# Reshaping a nanobody against a bacterial cupin

One leucine sits at the center of this binding site. It lies in a loop of the target, a bacterial cupin, and all three of our nanobody's binding loops, the CDRs, reach it.

The target sequence: MALVLGIGTVGGEQAPPTESKGVQISPPEALDLTPWADDMKGRQLRIRKLTVEPGGVLGLHSHKDRPDASYIVEGELTEYRAGGYIRQRPAGMLGTSGKDVTHWLENKGTTPAVLIVVDVFKQP

The starting nanobody: EVQLVESGGGLVQPGGSLRLSCAASGYTDSIFLMGWYRQAPGKGREFVAAILSDGAAFYADSVKGRFTISRDNSKNTVYLQMNSLRAEDTAVYYCAAKSYDGIDPDYWGQGTQVTVSS

Predicted starting complex, target first:
């Protein structure tokens, strides 16, 4: 049985999914940011394409150290955060996620959701 | 990188208790989430419990009220207190960690066996 998807952690509600399913992530294209500023050493400006299949889930994750911008190319996603936050992200939507964002998303539609994500990523 | 070491598994009678520990070492400031997953013979891995760096805790429905996840930040150690154990809790329990940079859990421990049997 698929992981039951929920919002919040209190009152017997379902745990947010901690693992992704039905998500394909392209190889990245990346620009090394080290030459641009001392505080950018080891970081990249990275662009990827994500595809979330119908019923797919992008599990709970934080943007505390990985700011991003995104664009929904097709399909739609539903975004969840703590405190009962639910937001629809249809095709054509732009978005950013700053350091305070911890969320998970799912594709409740019947077609793939495709998005472009640009982030600042710290290389291991 | 992060290394995770589980301990505390064993054999216990139904209704009994065990406490699992997962000690993290290495670059532990990068950890956003630590959690426990389990896998019984012939079954897929399933989520048990997780705790975020801010202390928020989540549980699978099957363990709510019986299991408690907690964290000791001074030791970089996460605990799973398992009470009122049942035969269906028998599994290998894995500690996992997800970094702030990761979408999925990045690091996994070796697993510790929990067996609930008369």
């Amino acid at each position: 049985m698929a992981l039951v998807l929920g919002i919040g952690t209190v009152g017997g509600e379902q745990a947010p999914p901690t693992e992704s399913k039905g998500v394909q992530i392209s190889p990245p294209e990346a620009l090394d940011l080290t030459p641009w500023a001392d505080d950018m050493k080891g970081r990249q400006l990275r662009i990827r394409k994500l595809t979330v299949e119908p019923g797919g889930v992008l599990g709970l994750h934080s943007h505390k150290d990985r700011p991003d911008a995104s664009y929904i190319v097709e399909g739609e996603l539903t975004e969840y955060r703590a405190g009962g936050y639910i937001r629809q992200r249809p095709a054509g939507m732009l978005g950013t996620s700053g350091k305070d964002v911890t969320h998970w998303l799912e594709n409740k539609g019947t077609t793939p959701a495709v998005l472009i994500v640009v982030d600042v990523f710290k290389q291991p | 990188e992060v290394q995770l070491v589980e301990s505390g598994g064993g054999l216990v009678q139904p209704g009994g208790s065990l406490r699992l520990s997962c000690a993290a070492s290495g670059y532990t400031d990068s950890i956003f989430l630590m959690g426990w997953y389990r896998q019984a013979p012939g079954k897929g891995r399933e989520f048990v419990a997780a705790i975020l760096s801010d202390g928020a805790a989540f549980y699978a429905d099957s363990v709510k009220g019986r299991f408690t996840i907690s964290r000791d930040n001074s030791k970089n150690t996460v605990y799973l207190q398992m009470n009122s154990l049942r035969a269906e809790d028998t599994a290998v329990y894995y500690c996992a960690a997800k970094s702030y940079d990761g979408i999925d859990p990045d690091y996994w421990g070796q697993g510790t066996q929990v067996t609930v049997s008369s």

Numbering runs sequentially along each chain, with no antibody scheme, which makes that leucine the target's L60. Every structure and every change in binding here is computed, not measured. Each mutant is built on the best design so far, the parent, and compared with it.

## A50P

The binder's A50, in CDR2, only grazes the target's T18. Does A50P give better predicted affinity than the parent has?

No, far poorer, and the mutant finds no reliable placement on the target. So slight a contact hardly explains this. Proline restricts the backbone and lacks an amide hydrogen, so it may disturb the loop's base.

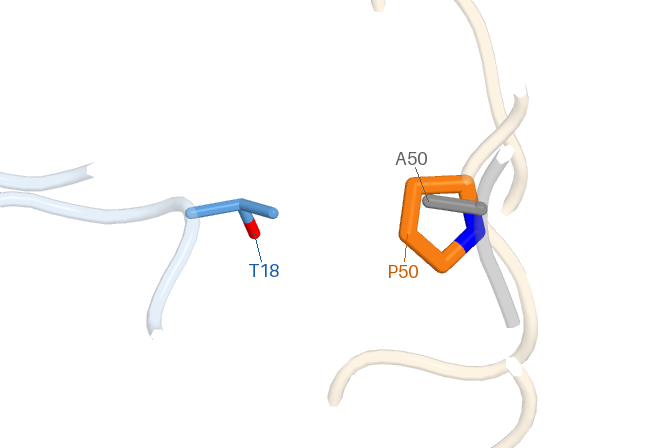
A50P beside the target's T18, with the old side chain in gray, the new one in orange and target residues in blue. In every panel, a dashed line is a polar contact in that particular model; the discussion ignores those that don't recur across predictions.

## Y59W + D104V + P105S

In the binder, Y59 brushes the target's A15, D104 hydrogen-bonds to S20 and its backbone, and P105 rests against E19. Does this trio help or hurt?

It hurts predicted binding, and the docking becomes uncertain. Valine cannot make aspartate's side-chain hydrogen bonds, and serine may loosen CDR3, but neither can be singled out.

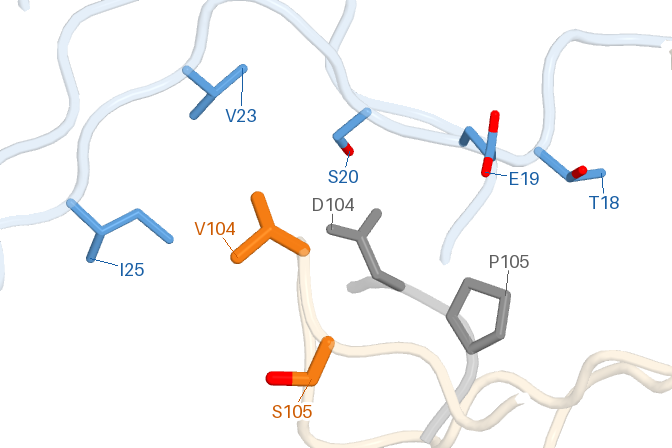
D104V and P105S near the target's T18, E19 and S20.

## F32D

The binder's F32, in CDR1, nestles against the target's L60, H61, S62 and T102. Is the F32D version a better binder?

No, it is predicted to be far poorer, with no dependable binding mode. Aspartate probably fails to fill the ring's space, and burying its charge would be costly.

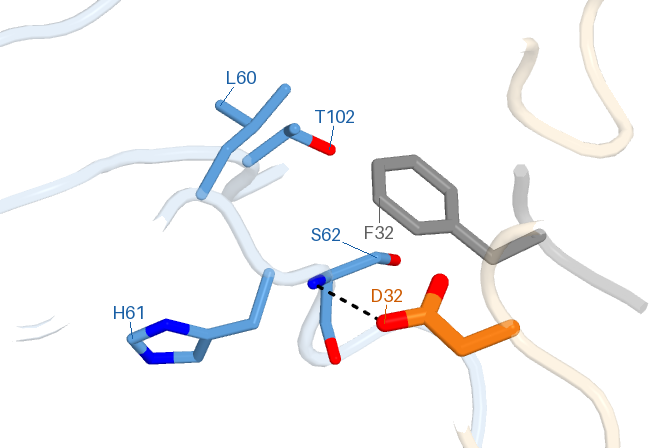
F32D with the target's L60, H61, S62 and T102.

## F32Y

Tyrosine keeps the ring that lies against the target's L60 to S62 and T102, and adds a hydroxyl. Does F32Y improve affinity?

No, predicted affinity falls steeply and the complex becomes uncertain. The niche may have neither room nor a hydrogen-bonding partner for that extra oxygen.

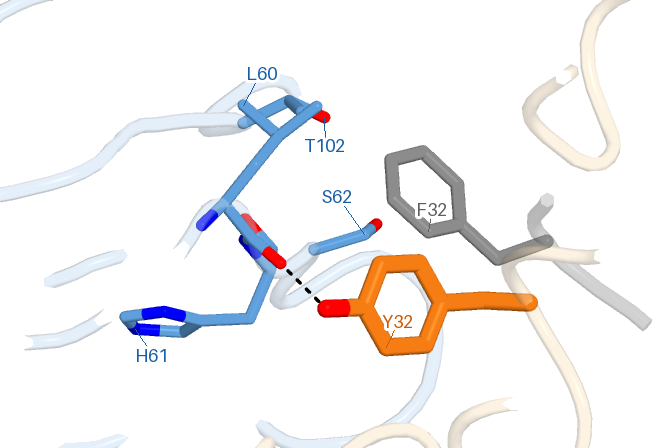
F32Y with the target's L60, H61, S62 and T102.

## F32L

Leucine offers the same target patch around H61 a smaller hydrophobic group than F32 does. Does it help or hurt?

It hurts badly in the prediction, leaving no convincing arrangement. Greasiness alone seems insufficient, since a branched side chain cannot reproduce a flat ring.

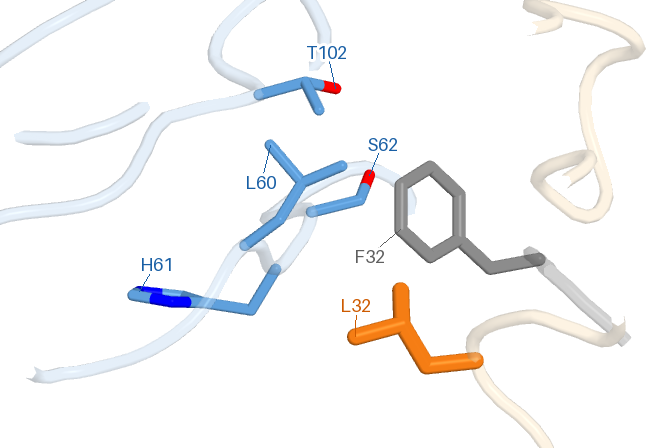
F32L with the target's L60, H61, S62 and T102.

## F32Y + F58I + I103D

Besides F32 in its niche by the target's H61, this changes the binder's F58, which covers A15, P16 and L60, and I103, which meets L58. Is this version the better binder?

No, it is modelled as far poorer and does not dock reliably. F32Y does that alone, so we learn little about the other two mutations.

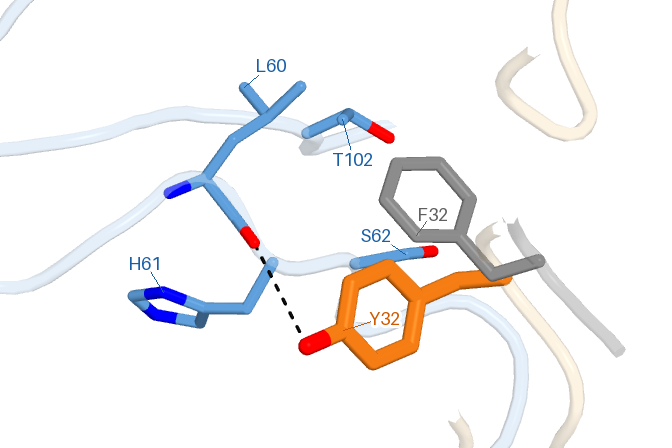
F32Y, one of this mutant's changes, with the target's L60, H61, S62 and T102.

## Y100R

The binder's Y100, in CDR3, leans on the target's S62 and K64. Does arginine here bring better affinity?

No, computed affinity is far poorer, with no trustworthy placement. The target's D65 might seem an inviting partner, but arginine gives up the aromatic ring and brings positive charge near K64. Either could matter.

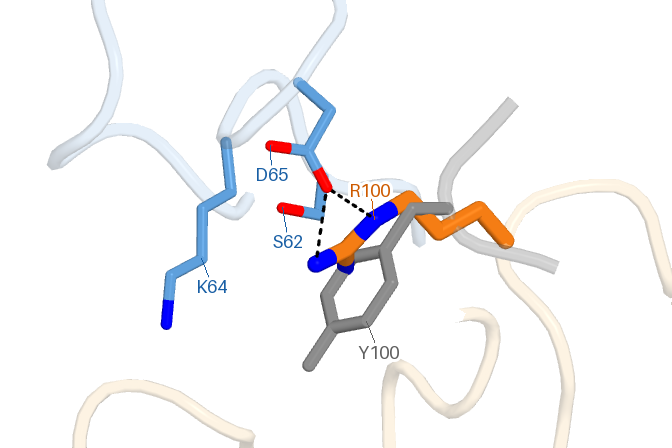
Y100R with the target's S62, K64 and D65.

## Y27I + Y59W + D104K

The binder's Y27 and Y59 just skim the target's K122 and A15, respectively, while D104 hydrogen-bonds to S20. Do these mutations help or hurt?

They hurt predicted binding severely, and no clear binding mode emerges. Lysine cannot accept hydrogen bonds through its side chain as aspartate does, a plausible cause. However, both mutants replacing D104 also carry Y59W, so the blame is unresolved.

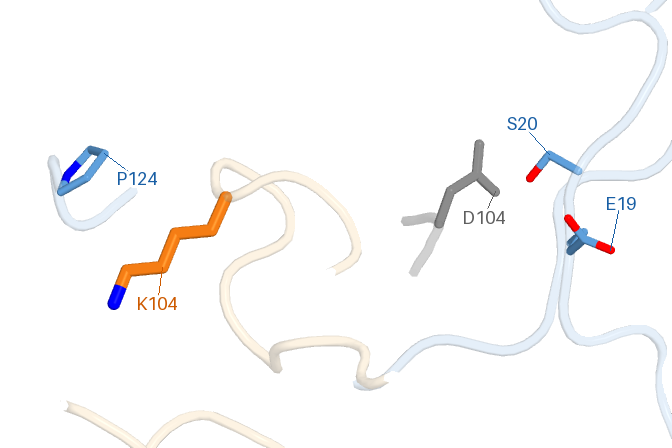
D104K, laid onto the parent's pose, near the target's E19, S20 and P124.

## M34T

The binder's M34, in CDR1, has no lasting contact with the target. Is the M34T version a better binder?

Yes, it is predicted to be better, and it becomes the parent. T34 stays off the target too, so contacts don't explain the gain. This position usually points into a nanobody's core, where a smaller residue might adjust how CDR1 sits.

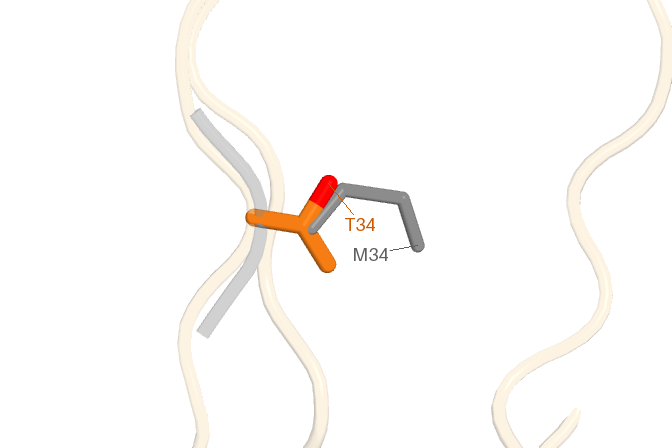
M34T, with no target residue close enough to draw.

## F58Y

In this parent, the binder's F58 lies against the target's A15 and P16. Does F58Y give better affinity?

No, predicted affinity is about equal, so the parent stays. Y58 keeps both contacts. Aromatic rings pair well with proline, and the added hydroxyl appears to make little difference here.

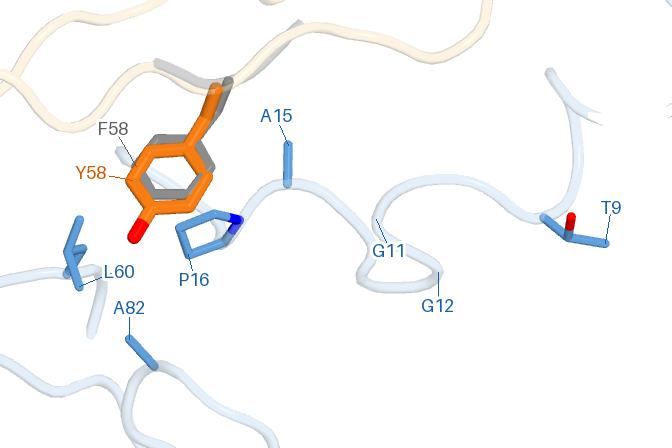
F58Y among target residues including A15, P16 and L60.

## F32S

Serine puts a small polar group where the binder's F32 meets the target's L60, H61, S62 and T102. Does it help or hurt?

It hurts greatly in the model, and the docking is again unreliable. With aspartate, tyrosine and leucine also failing, the niche seems to need phenylalanine's particular size, flatness and nonpolar edge.

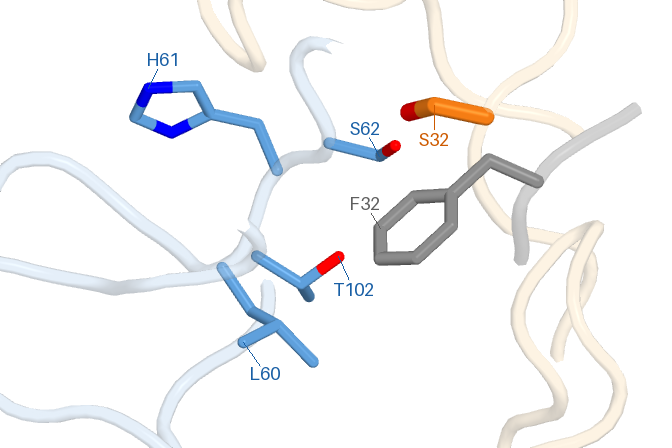
F32S with the target's L60, H61, S62 and T102.

## Y27W + Y100D + P105Y

The binder's Y27 now makes no consistent contact, Y100 rests on the target's S62 and K64, and P105 on E19. Is this version a better binder?

No, it is predicted to be far poorer, despite new contacts. W27 reaches the target's P124, and Y105 hydrogen-bonds to T18 while touching both T18 and E19. D100 forms a backbone hydrogen bond to the target's R66 but sits near the like-charged D65. Meanwhile, the binder's F47 leaves T18, and D104 loses a hydrogen bond to S20.

Repulsion and those losses may outweigh the gains. Both charged replacements for Y100 appear in poorer designs, suggesting that its neutral ring suits this mixed-charge surface.

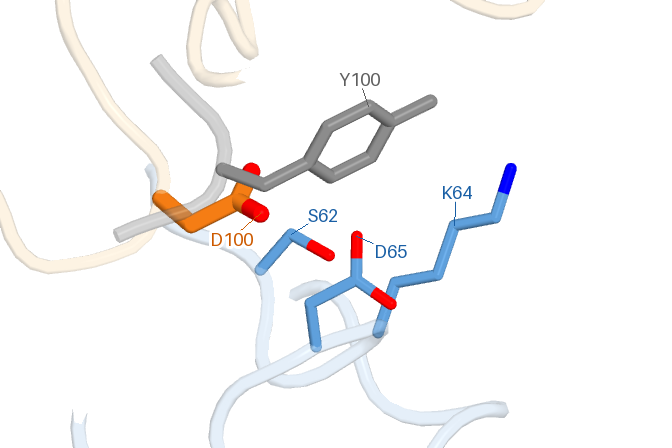
Y100D with the target's S62, K64 and D65.

## D101N

The binder's D101, in CDR3, sits against the target's F121. Does its neutral counterpart, asparagine, give better affinity?

Yes, predicted affinity improves, and D101N joins M34T in the parent. N101 keeps the F121 contact and adds a hydrogen bond to the backbone of the target's K122. An amide can donate hydrogen bonds, unlike a carboxylate, and is probably more comfortable beside a nonpolar ring.

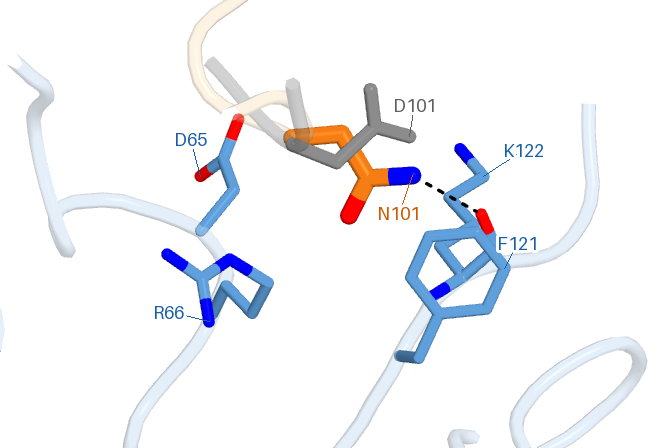
D101N with the target's D65, R66, F121 and K122.

## L33F + I103G + P105R

The binder's L33 touches the target's T18, I103 meets L58 and H61, and P105 lies against E19. Does changing all three help or hurt?

It hurts predicted binding heavily, and the nanobody shifts. F33 touches T18 and L60, but G103 and R105 hold no steady contacts. The binder's F58 picks up the target's A82 and W104, and the binder's K98 settles against T18.

In exchange, the nanobody framework loses its grip: Y37 releases the target's T18 and E19, and R45 loses its salt bridge to E19. Removing hydrophobic contacts and loosening CDR3 could contribute, though no mutation is isolated.

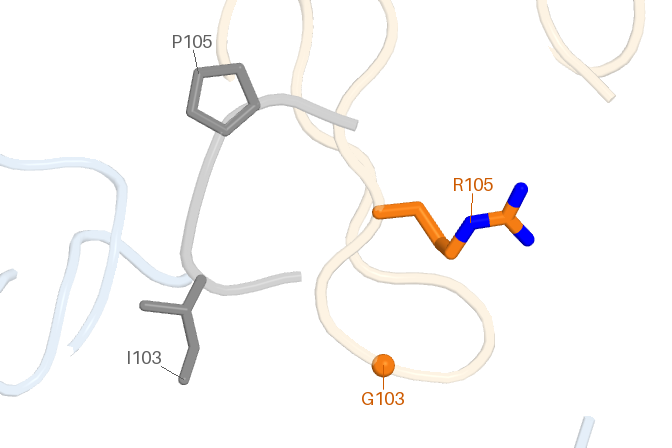
I103G and P105R, with the old binder laid onto the new pose and no target residue close enough to draw.

## L52Y

The binder's L52, in CDR2, presses against the target's L60. Is the L52Y version the better binder?

No, it is computed to be far poorer. Y52 still meets L60, and the binder's F58 gains contacts with T18 and L60, but L33 loses T18. The larger ring may crowd a snug hydrophobic cluster and displace its neighbors.

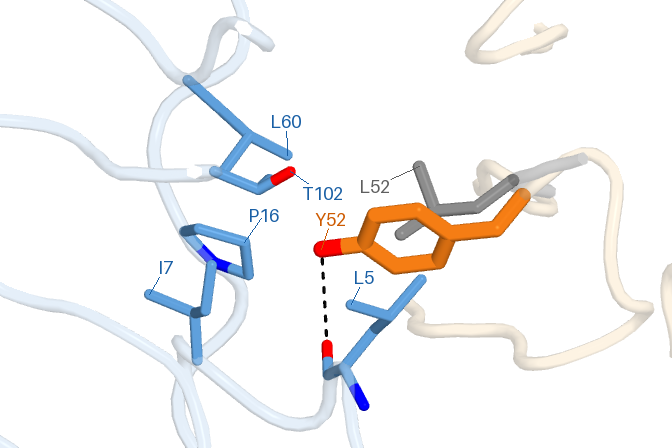
L52Y among the target's L5, I7, P16, L60 and T102.

## A56T + F58Y + D106Q

The binder's A56 and D106 make no persistent target contacts, while F58 covers the target's A15 and P16. Does this combination give better affinity?

Yes, predicted affinity is better, and all three are kept. Y58 holds the same contacts, and T56 and Q106 remain off the target, so the contacts offer no explanation. F58Y alone was neutral in an earlier parent, which hints at the other two or at a combined effect.

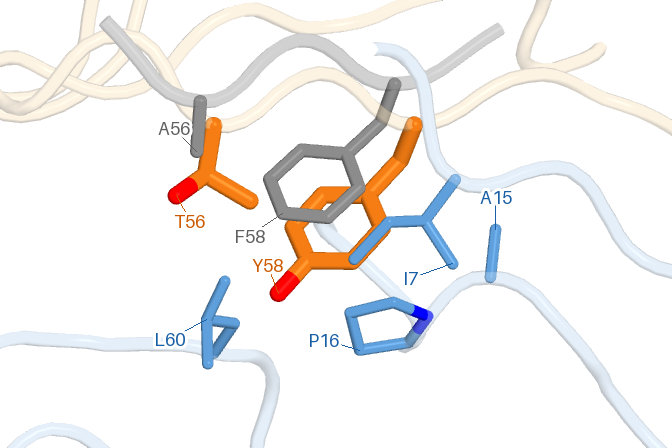
F58Y and A56T near the target's I7, A15, P16 and L60.

## The best design

The best design carries M34T + A56T + F58Y + D101N + D106Q. It is predicted to bind far better than the starting nanobody, with a confidently modelled interface.

Its sequence: EVQLVESGGGLVQPGGSLRLSCAASGYTDSIFLTGWYRQAPGKGREFVAAILSDGTAYYADSVKGRFTISRDNSKNTVYLQMNSLRAEDTAVYYCAAKSYNGIDPQYWGQGTQVTVSS

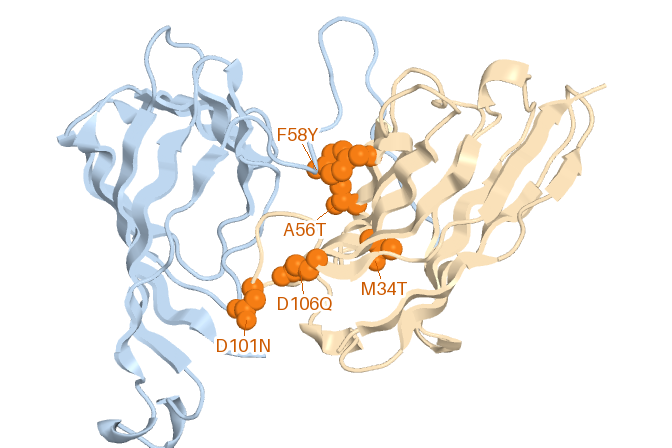
The whole final complex, with the target in pale blue, the binder in pale orange and side chains that differ from the start as orange spheres.

## What this target wants

Around the target's L60, the predictions favor a precise hydrophobic fit: phenylalanine at binder position 32, leucine at 52, and phenylalanine or tyrosine at 58, over the target's A15 and P16. In CDR3, they favor tyrosine at 100 and a neutral amide at 101, beside the target's F121 and K122.

They also favor preserving the hold on the target's T18 to S20 loop. The binder's L33 and F47 rest on T18, Y37 hydrogen-bonds to it, R45 pairs its positive charge with E19, and K98 bonds to the backbones of T18 and L60. Keeping the binder's hydrophobic I103, hydrogen-bonding D104 and rigid P105 looks prudent, although these were changed only in combinations.

The models argue against replacing the binder's F32, putting proline at 50, adding bulk at 52 or placing charge at 100. The gains they favor come from subtler changes: one well-placed amide, and substitutions that leave the existing contacts intact.